# Designing an antibody Fv against CbiX

The target was CbiX, a cobalamin biosynthesis protein from Eubacteriales; the sequence used may represent just one domain.

Target sequence: MKSEIILLGHGSRRAEANQGLLVVAEKVSRIMGQEVTPAYMAHDKPSLPEAVEGKIKDGATKIVIMPLFLFRGMHVTVDIHEELQEIREQHPEVEIIFTRELGADDGIASLASFRIKEALGE

The site combined a helical stretch of hydrophobic, histidine and charged side chains with neighbouring strands and loops. The binder was an antibody Fv, made of a heavy variable domain (VH) and a light one (VL).

Starting design: VH: QVQLVQSGAEVKKPGASVKVSCKASGYTFTLYDMSWVRQAPGQGLEWMGWIDPGRGKTSYNQKLQGRVTMTTDTSTSTAYMELRSLRSDDTAVYYCARTEWDPPHTLSYWGQGTLVTVSS VL: DIVMTQSPDSLAVSLGERATINCKSSQSVLFEEKNIDFLTWYQQKPGQPPKLLIYWASRRASGVPDRFSGSGSGTDFTLTISSLQAEDVAVYYCQSYSDDILTFGQGTKLEIK

The two are predicted to dock like this:
Amino acid sequence: MKSEIILLGHGSRRAEANQGLLVVAEKVSRIMGQEVTPAYMAHDKPSLPEAVEGKIKDGATKIVIMPLFLFRGMHVTVDIHEELQEIREQHPEVEIIFTRELGADDGIASLASFRIKEALGE
Amino acid sequence: QVQLVQSGAEVKKPGASVKVSCKASGYTFTLYDMSWVRQAPGQGLEWMGWIDPGRGKTSYNQKLQGRVTMTTDTSTSTAYMELRSLRSDDTAVYYCARTEWDPPHTLSYWGQGTLVTVSS
Amino acid sequence: DIVMTQSPDSLAVSLGERATINCKSSQSVLFEEKNIDFLTWYQQKPGQPPKLLIYWASRRASGVPDRFSGSGSGTDFTLTISSLQAEDVAVYYCQSYSDDILTFGQGTKLEIK
């Protein structure tokens, strides 16, 4: 039984914007004590299907995908379904689990409040 | 395996309340919304609402006029639906169903149903 | 609010024949950005909870036999059973999604003629 973790970003045409995902993935890896693989919906590599296929090839039976988005719109949801459909059909034994996106959680509000207070000199 | 196991049948008088439970197993409870759907005898399905166990957000069918409250206990992976001010036309089988993320807004796993009979 | 209307309310079809069930929504369920209709079909056999058959108007759920197909777009949808089997006796429901609300059609009872 091998569980793998993918941290999924939107991806940006601006390469420096895509570096943030790598930094967060490293930080999450240290907290979890486990490898965390970055993946992108668009504009950078690996793509989500590439990352998932790679983990399956390496023997993963459970893959947890964390969408690093504040908001997960319906267009992204449809794209994810379409990208993973064939993999799910070919590997029905592999459990692919999506966490909830970051969204309106207390942790996000706390971070935002910290940043606002910093700007206010508090 | 995903399983949703509901509490047993209930008989209530008009004006009372009922609280149906739905214990989830085989998946991480907080990652999926839970919908409640009822079906009166010989009638079709009526969606009652959903609850997000992780964030506590709910959405209710307006036809229930604020008579319904959905809650969860994440420590026991159990969803609850309470229907107040019962009337005879609330007699129905009440189902819980996991609301899927992928494909979104589909109901793939259902509880066995709980018959609630409201009679004087 | 969206209203889902199925037709007919019931039908009887001979074994091996084609069954056709229609569903109309009062508002479009088309997600235009991806050209996907949020229209779902369920099968409910006597004494059982509903079972997912079709999602996104035409996609079969896992384990659903090829004889089940869905079609349509926007407001008009069809569930077709190409060769009716005895185990297909059930009530069939369409379901839409819009603005955090799920809405079911009234159901269509399918019987063996």

Numbering runs sequentially along each chain, without an antibody numbering scheme, and binder residues are marked VH or VL. Every structure and outcome here came from computational prediction, not from the laboratory.

In the starting model, VH Asp33 and Asp52 formed salt bridges with target Arg100, while VH Trp101 lay against target Arg72, Ile80 and Phe98. VL covered the target helix from Met74 to Glu82. Each design was made from the current lead and compared with it.

## VH Arg55→Lys

Under VH Arg55→Lys, predicted affinity for the target held steady. The arginine had formed salt bridges with target Glu101 and Asp105 and a hydrogen bond to the Glu101 backbone, but it also pressed against the like-charged target Arg100. Lysine only grazed target Ala104 and Asp105. Lost attraction and relieved repulsion may have cancelled, or the position may simply have contributed little. The starting design remained the lead.

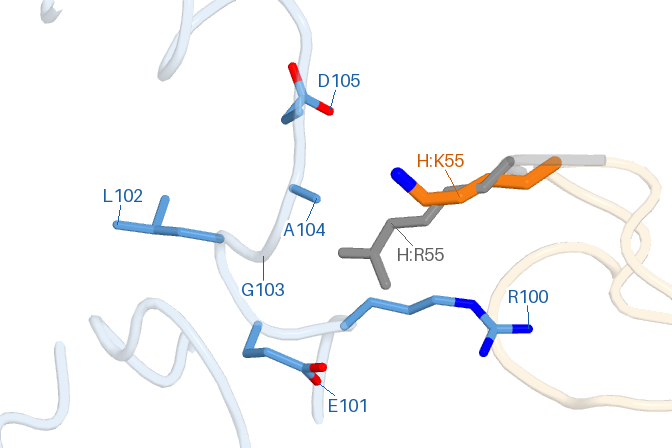
VH Arg55→Lys beside the target loop from Arg100 to Asp105, with the old side chain gray, the new one orange and target residues blue. The close-ups each come from a single predicted structure, whose polar contacts are dashed; the text follows the consensus of the predictions, so the two can differ.

## VL Phe31→Tyr

The VL Phe31→Tyr variant was expected to bind on par with the current lead. In CDR-L1, phenylalanine had rested against target Met74, His75 and Val78. Tyrosine kept the first two contacts and added a hydrogen bond to the His75 backbone, but lost Val78. Exchanging a hydrophobic contact for a polar one apparently brought no net benefit, and phenylalanine stayed.

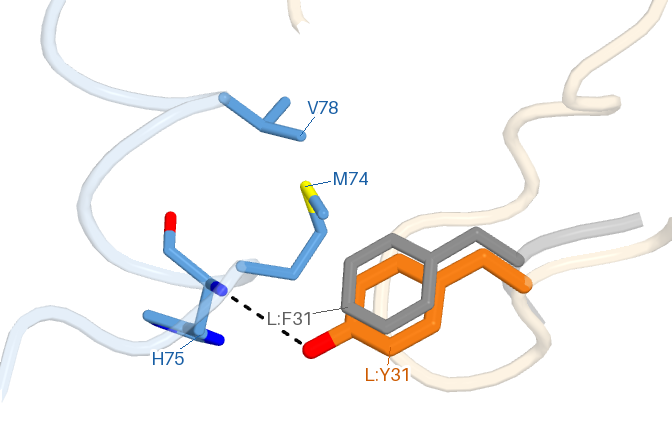
VL Phe31→Tyr with target Met74, His75 and Val78.

## VH Trp101→Glu + VL Tyr55→Leu

Modelled in complex with the target, the VH Trp101→Glu + VL Tyr55→Leu variant seemed a weaker binder. In CDR-H3, glutamate replaced the tryptophan's packing against target Arg72, Ile80 and Phe98 with a salt bridge to target Arg100. In the VL framework, leucine lost both the tyrosine's hydrogen bond to target His81 and its packing there.

VH His105 gained contact with target Met74, and VL Phe38 with target Val78, but these gains probably could not replace two aromatic side chains. The cost could not be divided between the substitutions, and neither was kept.

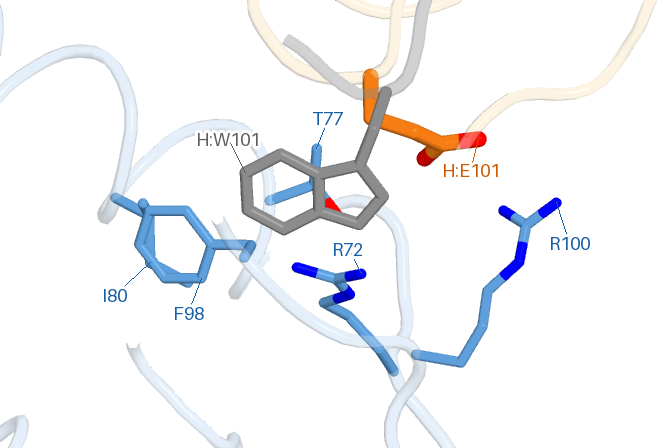
VH Trp101→Glu with target Arg72, Thr77, Ile80, Phe98 and Arg100.

## VH Asp52→Asn + VH Lys57→Glu

Under VH Asp52→Asn + VH Lys57→Glu, predicted affinity went up. Both positions lie in CDR-H2. At VH position 52, the salt bridge to target Arg100 became a hydrogen bond, while neither residue at VH position 57 made lasting contact with the target. VH Arg55 also lost its hydrogen bond to the backbone of target Glu101.

These contacts did not explain the gain. Glutamate might have improved the wider electrostatic match to target Arg100, but neither substitution was tested alone. Both were carried forward in the new lead.

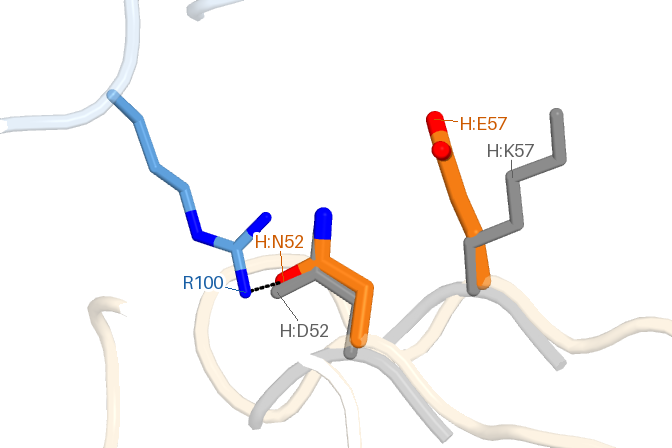
VH Asp52→Asn + VH Lys57→Glu with target Arg100.

## VL Tyr55→His

The VL Tyr55→His variant was expected to bind more weakly than the current lead. Histidine preserved the hydrogen bond to target His81 but lost the packing that tyrosine had supplied. This single substitution suggested that a hydrogen bond was not enough, and that the larger ring's contact mattered even though it came from the framework. Tyrosine was retained.

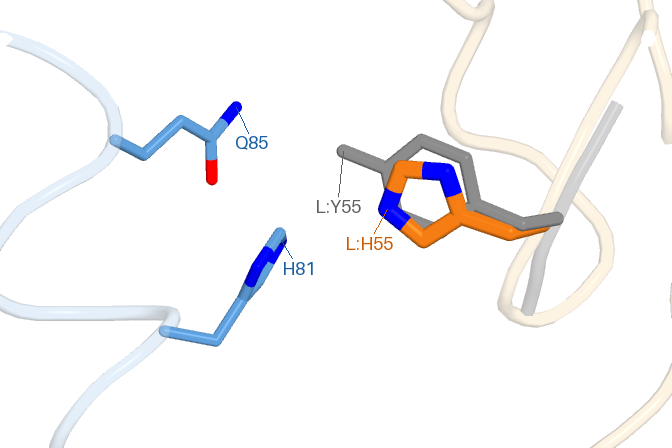
VL Tyr55→His with target His81 and Gln85.

## VH Pro103→Leu

The VH Pro103→Leu variant, modelled with the target, appeared to be a stronger binder. Both side chains lay against target His81, and the contact changes arose elsewhere. VH Asp33 gained a salt bridge with target Arg72, and VH Trp101 added packing against target Pro67 and a hydrogen bond to target Glu101. VH Pro104 lost contact with target Thr77.

Proline restricts the backbone, so replacing it may have let CDR-H3 settle more favorably, although leucine's own shape could also have helped. This design became the current lead.

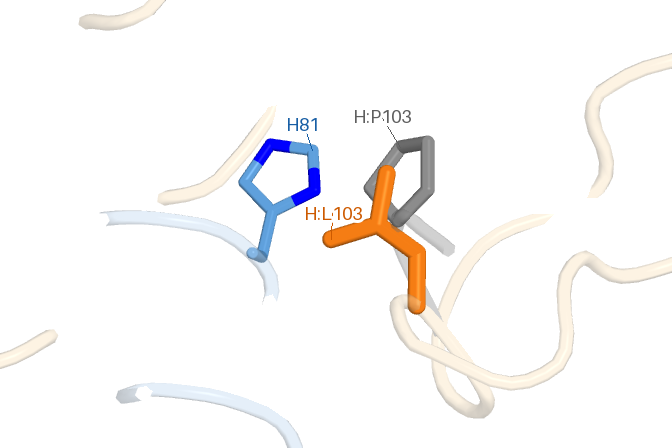
VH Pro103→Leu with target His81.

## VH Leu31→Phe + VL Tyr55→Asn

Under VH Leu31→Phe + VL Tyr55→Asn, computed affinity went down. In CDR-H1, phenylalanine kept the leucine's contact with target Thr99 and also reached Arg100. Asparagine, however, scarcely reached target His81, losing the tyrosine's hydrogen bond and packing.

Elsewhere, VH Tyr32 exchanged a hydrogen bond to target Arg100 for one to the Phe98 backbone, VH Asp102 lost contact with target Phe98, and VH Trp101 gained packing against target Phe69 and Glu101. Given the earlier histidine result, losing VL Tyr55 was a plausible cause, though the phenylalanine could have contributed. The pair was discarded.

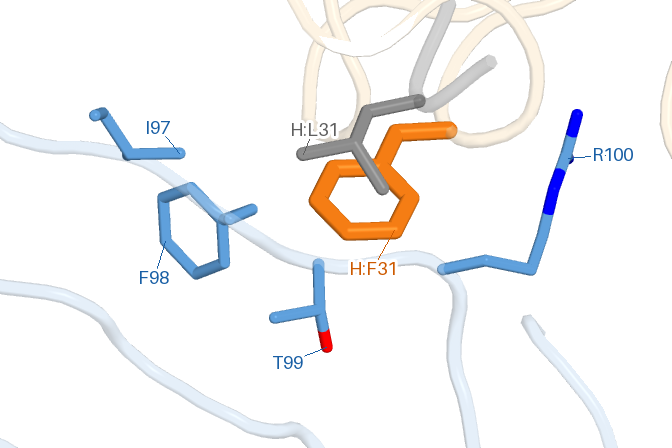
VH Leu31→Phe with target Ile97, Phe98, Thr99 and Arg100.

## VH Leu31→Ser + VL Trp56→Tyr

The VH Leu31→Ser + VL Trp56→Tyr variant was predicted to bind far more weakly than the current lead. Serine still touched target Thr99. In CDR-L2, tryptophan had spanned target Val78, His81 and Glu82, which the smaller tyrosine only brushed. VH Tyr32 lost its backbone hydrogen bond to target Arg100 and VH Asp102 its contact with target Phe98, while VH Trp101 gained target Phe69.

The helix may need the breadth of an indole ring here, but an effect of the serine could not be excluded. Neither substitution was kept.

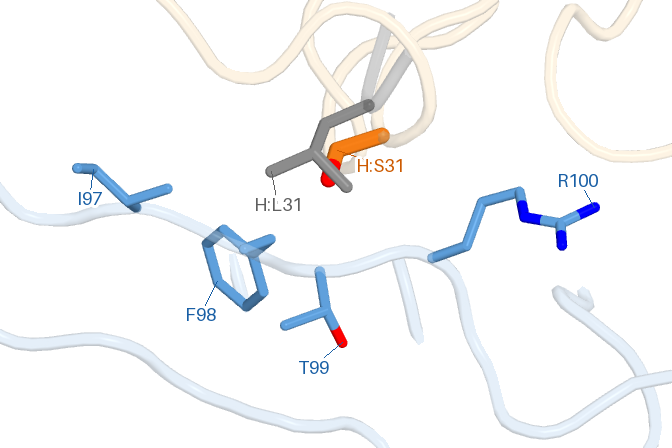
VH Leu31→Ser beside target residues Ile97 to Arg100.

## VH Arg55→Asp

Modelled in the complex, the VH Arg55→Asp variant seemed no different as a binder. The arginine's salt bridge to target Asp105 disappeared, and aspartate found no stable partner; elsewhere, VL Ile36 gained contact with target Val78. Together with the lysine result, tolerance of a reversed charge suggested that this salt bridge added little. The lead was unchanged.

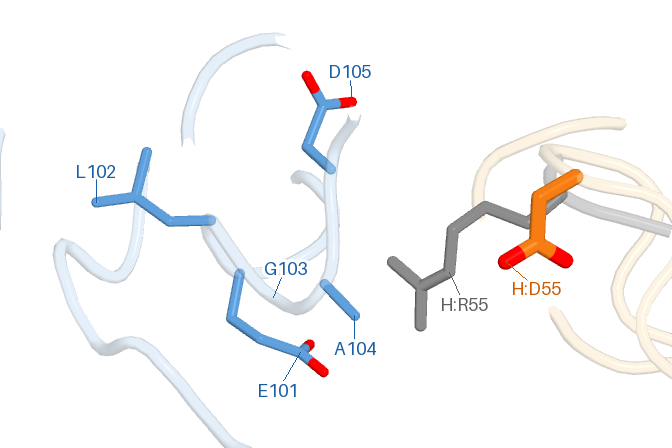
VH Arg55→Asp beside the target loop from Glu101 to Asp105.

## VL Val29→Leu

Under VL Val29→Leu, predicted affinity stayed level. Neither residue at this CDR-L1 position engaged the target, so the extra methylene was presumably accommodated within the antibody. VH Trp101 picked up contact with target Phe69 without evident benefit, and valine stayed.

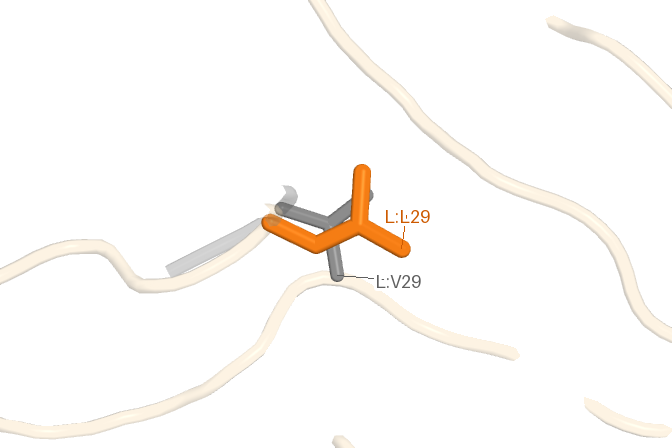
VL Val29→Leu, with no target residue near enough to be shown.

## VH Met34→Phe

The VH Met34→Phe variant was expected to bind about as well as the current lead. Although this CDR-H1 position follows the salt-bridging VH Asp33, neither methionine nor phenylalanine made a persistent target contact. Lying within a CDR does not by itself put a side chain in the interface. The substitution was not carried forward.

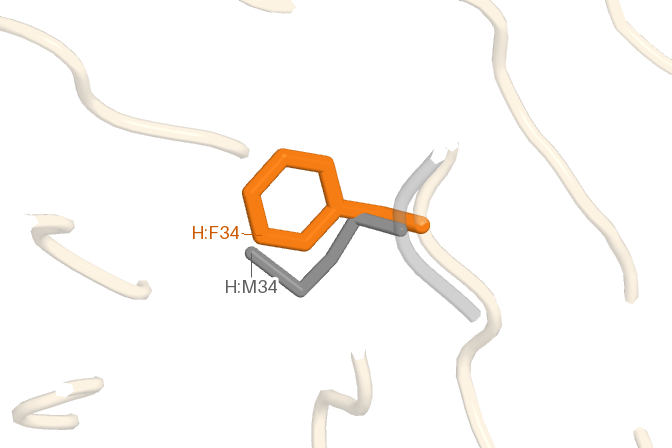
VH Met34→Phe, with no target residue close enough to draw.

## VH Arg55→Asp + VL Phe38→Leu

The modelled VH Arg55→Asp + VL Phe38→Leu variant appeared to bind much as the lead did. Aspartate again gave up the salt bridge with target Asp105. In CDR-L1, leucine kept the phenylalanine's contact with target Met74 but lost Val78. A smaller hydrophobic residue may have sufficed because other VL side chains still covered that valine. The current lead stood.

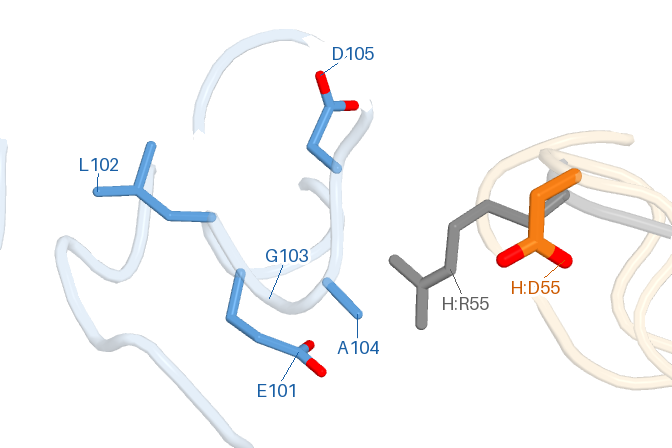
VH Arg55→Asp with target Glu101, Leu102, Gly103, Ala104 and Asp105.

## VL Phe31→Leu + VL Arg59→Leu

Under VL Phe31→Leu + VL Arg59→Leu, computed affinity held steady. VL Leu31 retained contact with target His75 but lost Met74 and Val78. In CDR-L2, VL Leu59 could not form the arginine's salt bridge with target Glu82 and merely skimmed Gln85. VH Trp101 again gained target Phe69. The lost contacts seemed dispensable, as salt bridges exposed to water often are, but the pair offered no advantage and was dropped.

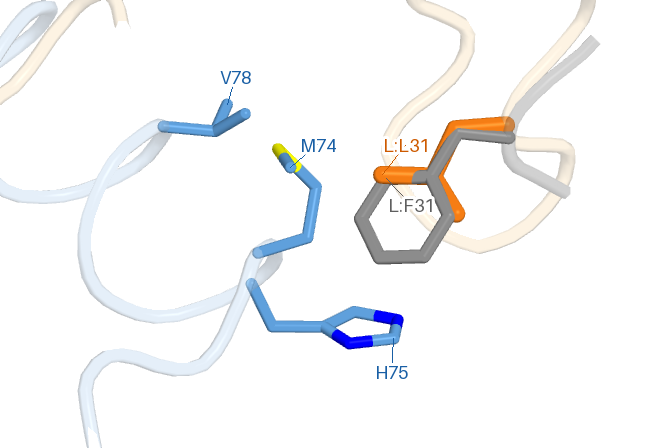
VL Phe31→Leu with target Met74, His75 and Val78.

## VH Thr30→Phe + VH Leu103→Val

The VH Thr30→Phe + VH Leu103→Val variant was expected to bind far more weakly than the current lead. Direct contacts changed little: VH position 30 kept its backbone hydrogen bond to target Arg100, and valine still lay against target His81.

Around them, VH Asp33 lost its salt bridge with target Arg72, and VH Tyr32 its backbone hydrogen bond to target Arg100. VH Trp101 left target Thr77 and gained a hydrogen bond to the Thr99 backbone, while VH Pro104 returned to target Thr77. This partly reversed the rearrangement seen with VH Leu103. The β-branched valine may have constrained CDR-H3, or the bulky phenylalanine may have shifted CDR-H1. Neither was kept.

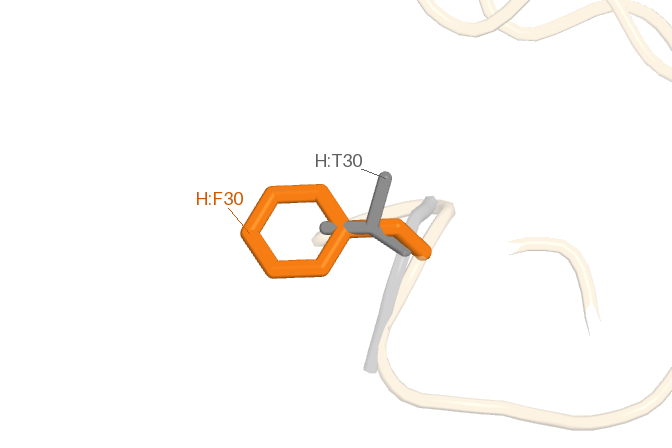
VH Thr30→Phe, with no target residue near enough to be drawn.

## The final design and what the target wants

The best design carried VH Asp52→Asn + VH Lys57→Glu + VH Pro103→Leu, with VL unchanged. It was predicted to bind far better than the starting design, and its interface was modelled with confidence.

Final design: VH: QVQLVQSGAEVKKPGASVKVSCKASGYTFTLYDMSWVRQAPGQGLEWMGWINPGRGETSYNQKLQGRVTMTTDTSTSTAYMELRSLRSDDTAVYYCARTEWDLPHTLSYWGQGTLVTVSS VL: DIVMTQSPDSLAVSLGERATINCKSSQSVLFEEKNIDFLTWYQQKPGQPPKLLIYWASRRASGVPDRFSGSGSGTDFTLTISSLQAEDVAVYYCQSYSDDILTFGQGTKLEIK

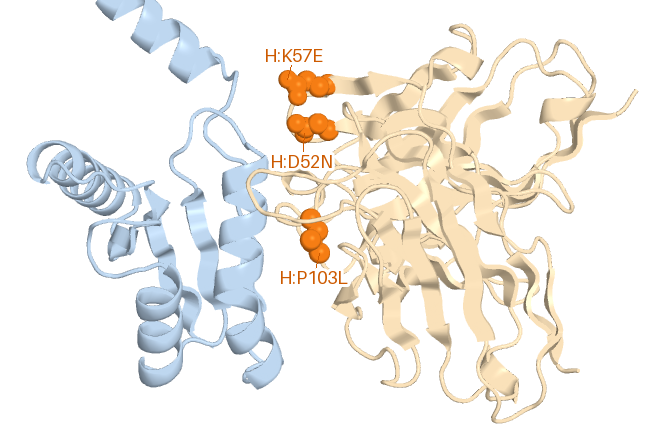
The final complex, with the target pale blue, the binder pale orange and the substituted VH Asn52, Glu57 and Leu103 side chains as orange spheres.

On the target helix, the predictions favored large aromatic residues around His81: tyrosine at VL 55 for both packing and a hydrogen bond, and probably tryptophan at VL 56. In CDR-H3, they favored leucine over proline at VH 103, alongside VH Trp101, which spanned target Pro67, Arg72, Thr77, Ile80 and Phe98.

The target's arginines were met by acidic and polar partners. VH Asp33 bridged target Arg72 and Arg100, and VH Asp102 paired with target Arg88, although neither aspartate was varied. VH Asn52, hydrogen-bonded to target Arg100, was favored in combination with VH Glu57.

VH positions 34 and 55 and VL positions 29, 31, 38 and 59 tolerated the substitutions tried, without predicted gain. The models argued most directly against shrinking VL Tyr55. From paired substitutions only, they also cautioned against replacing VH Trp101, VL Trp56 or VH Leu31, and against combining phenylalanine at VH 30 with valine at VH 103.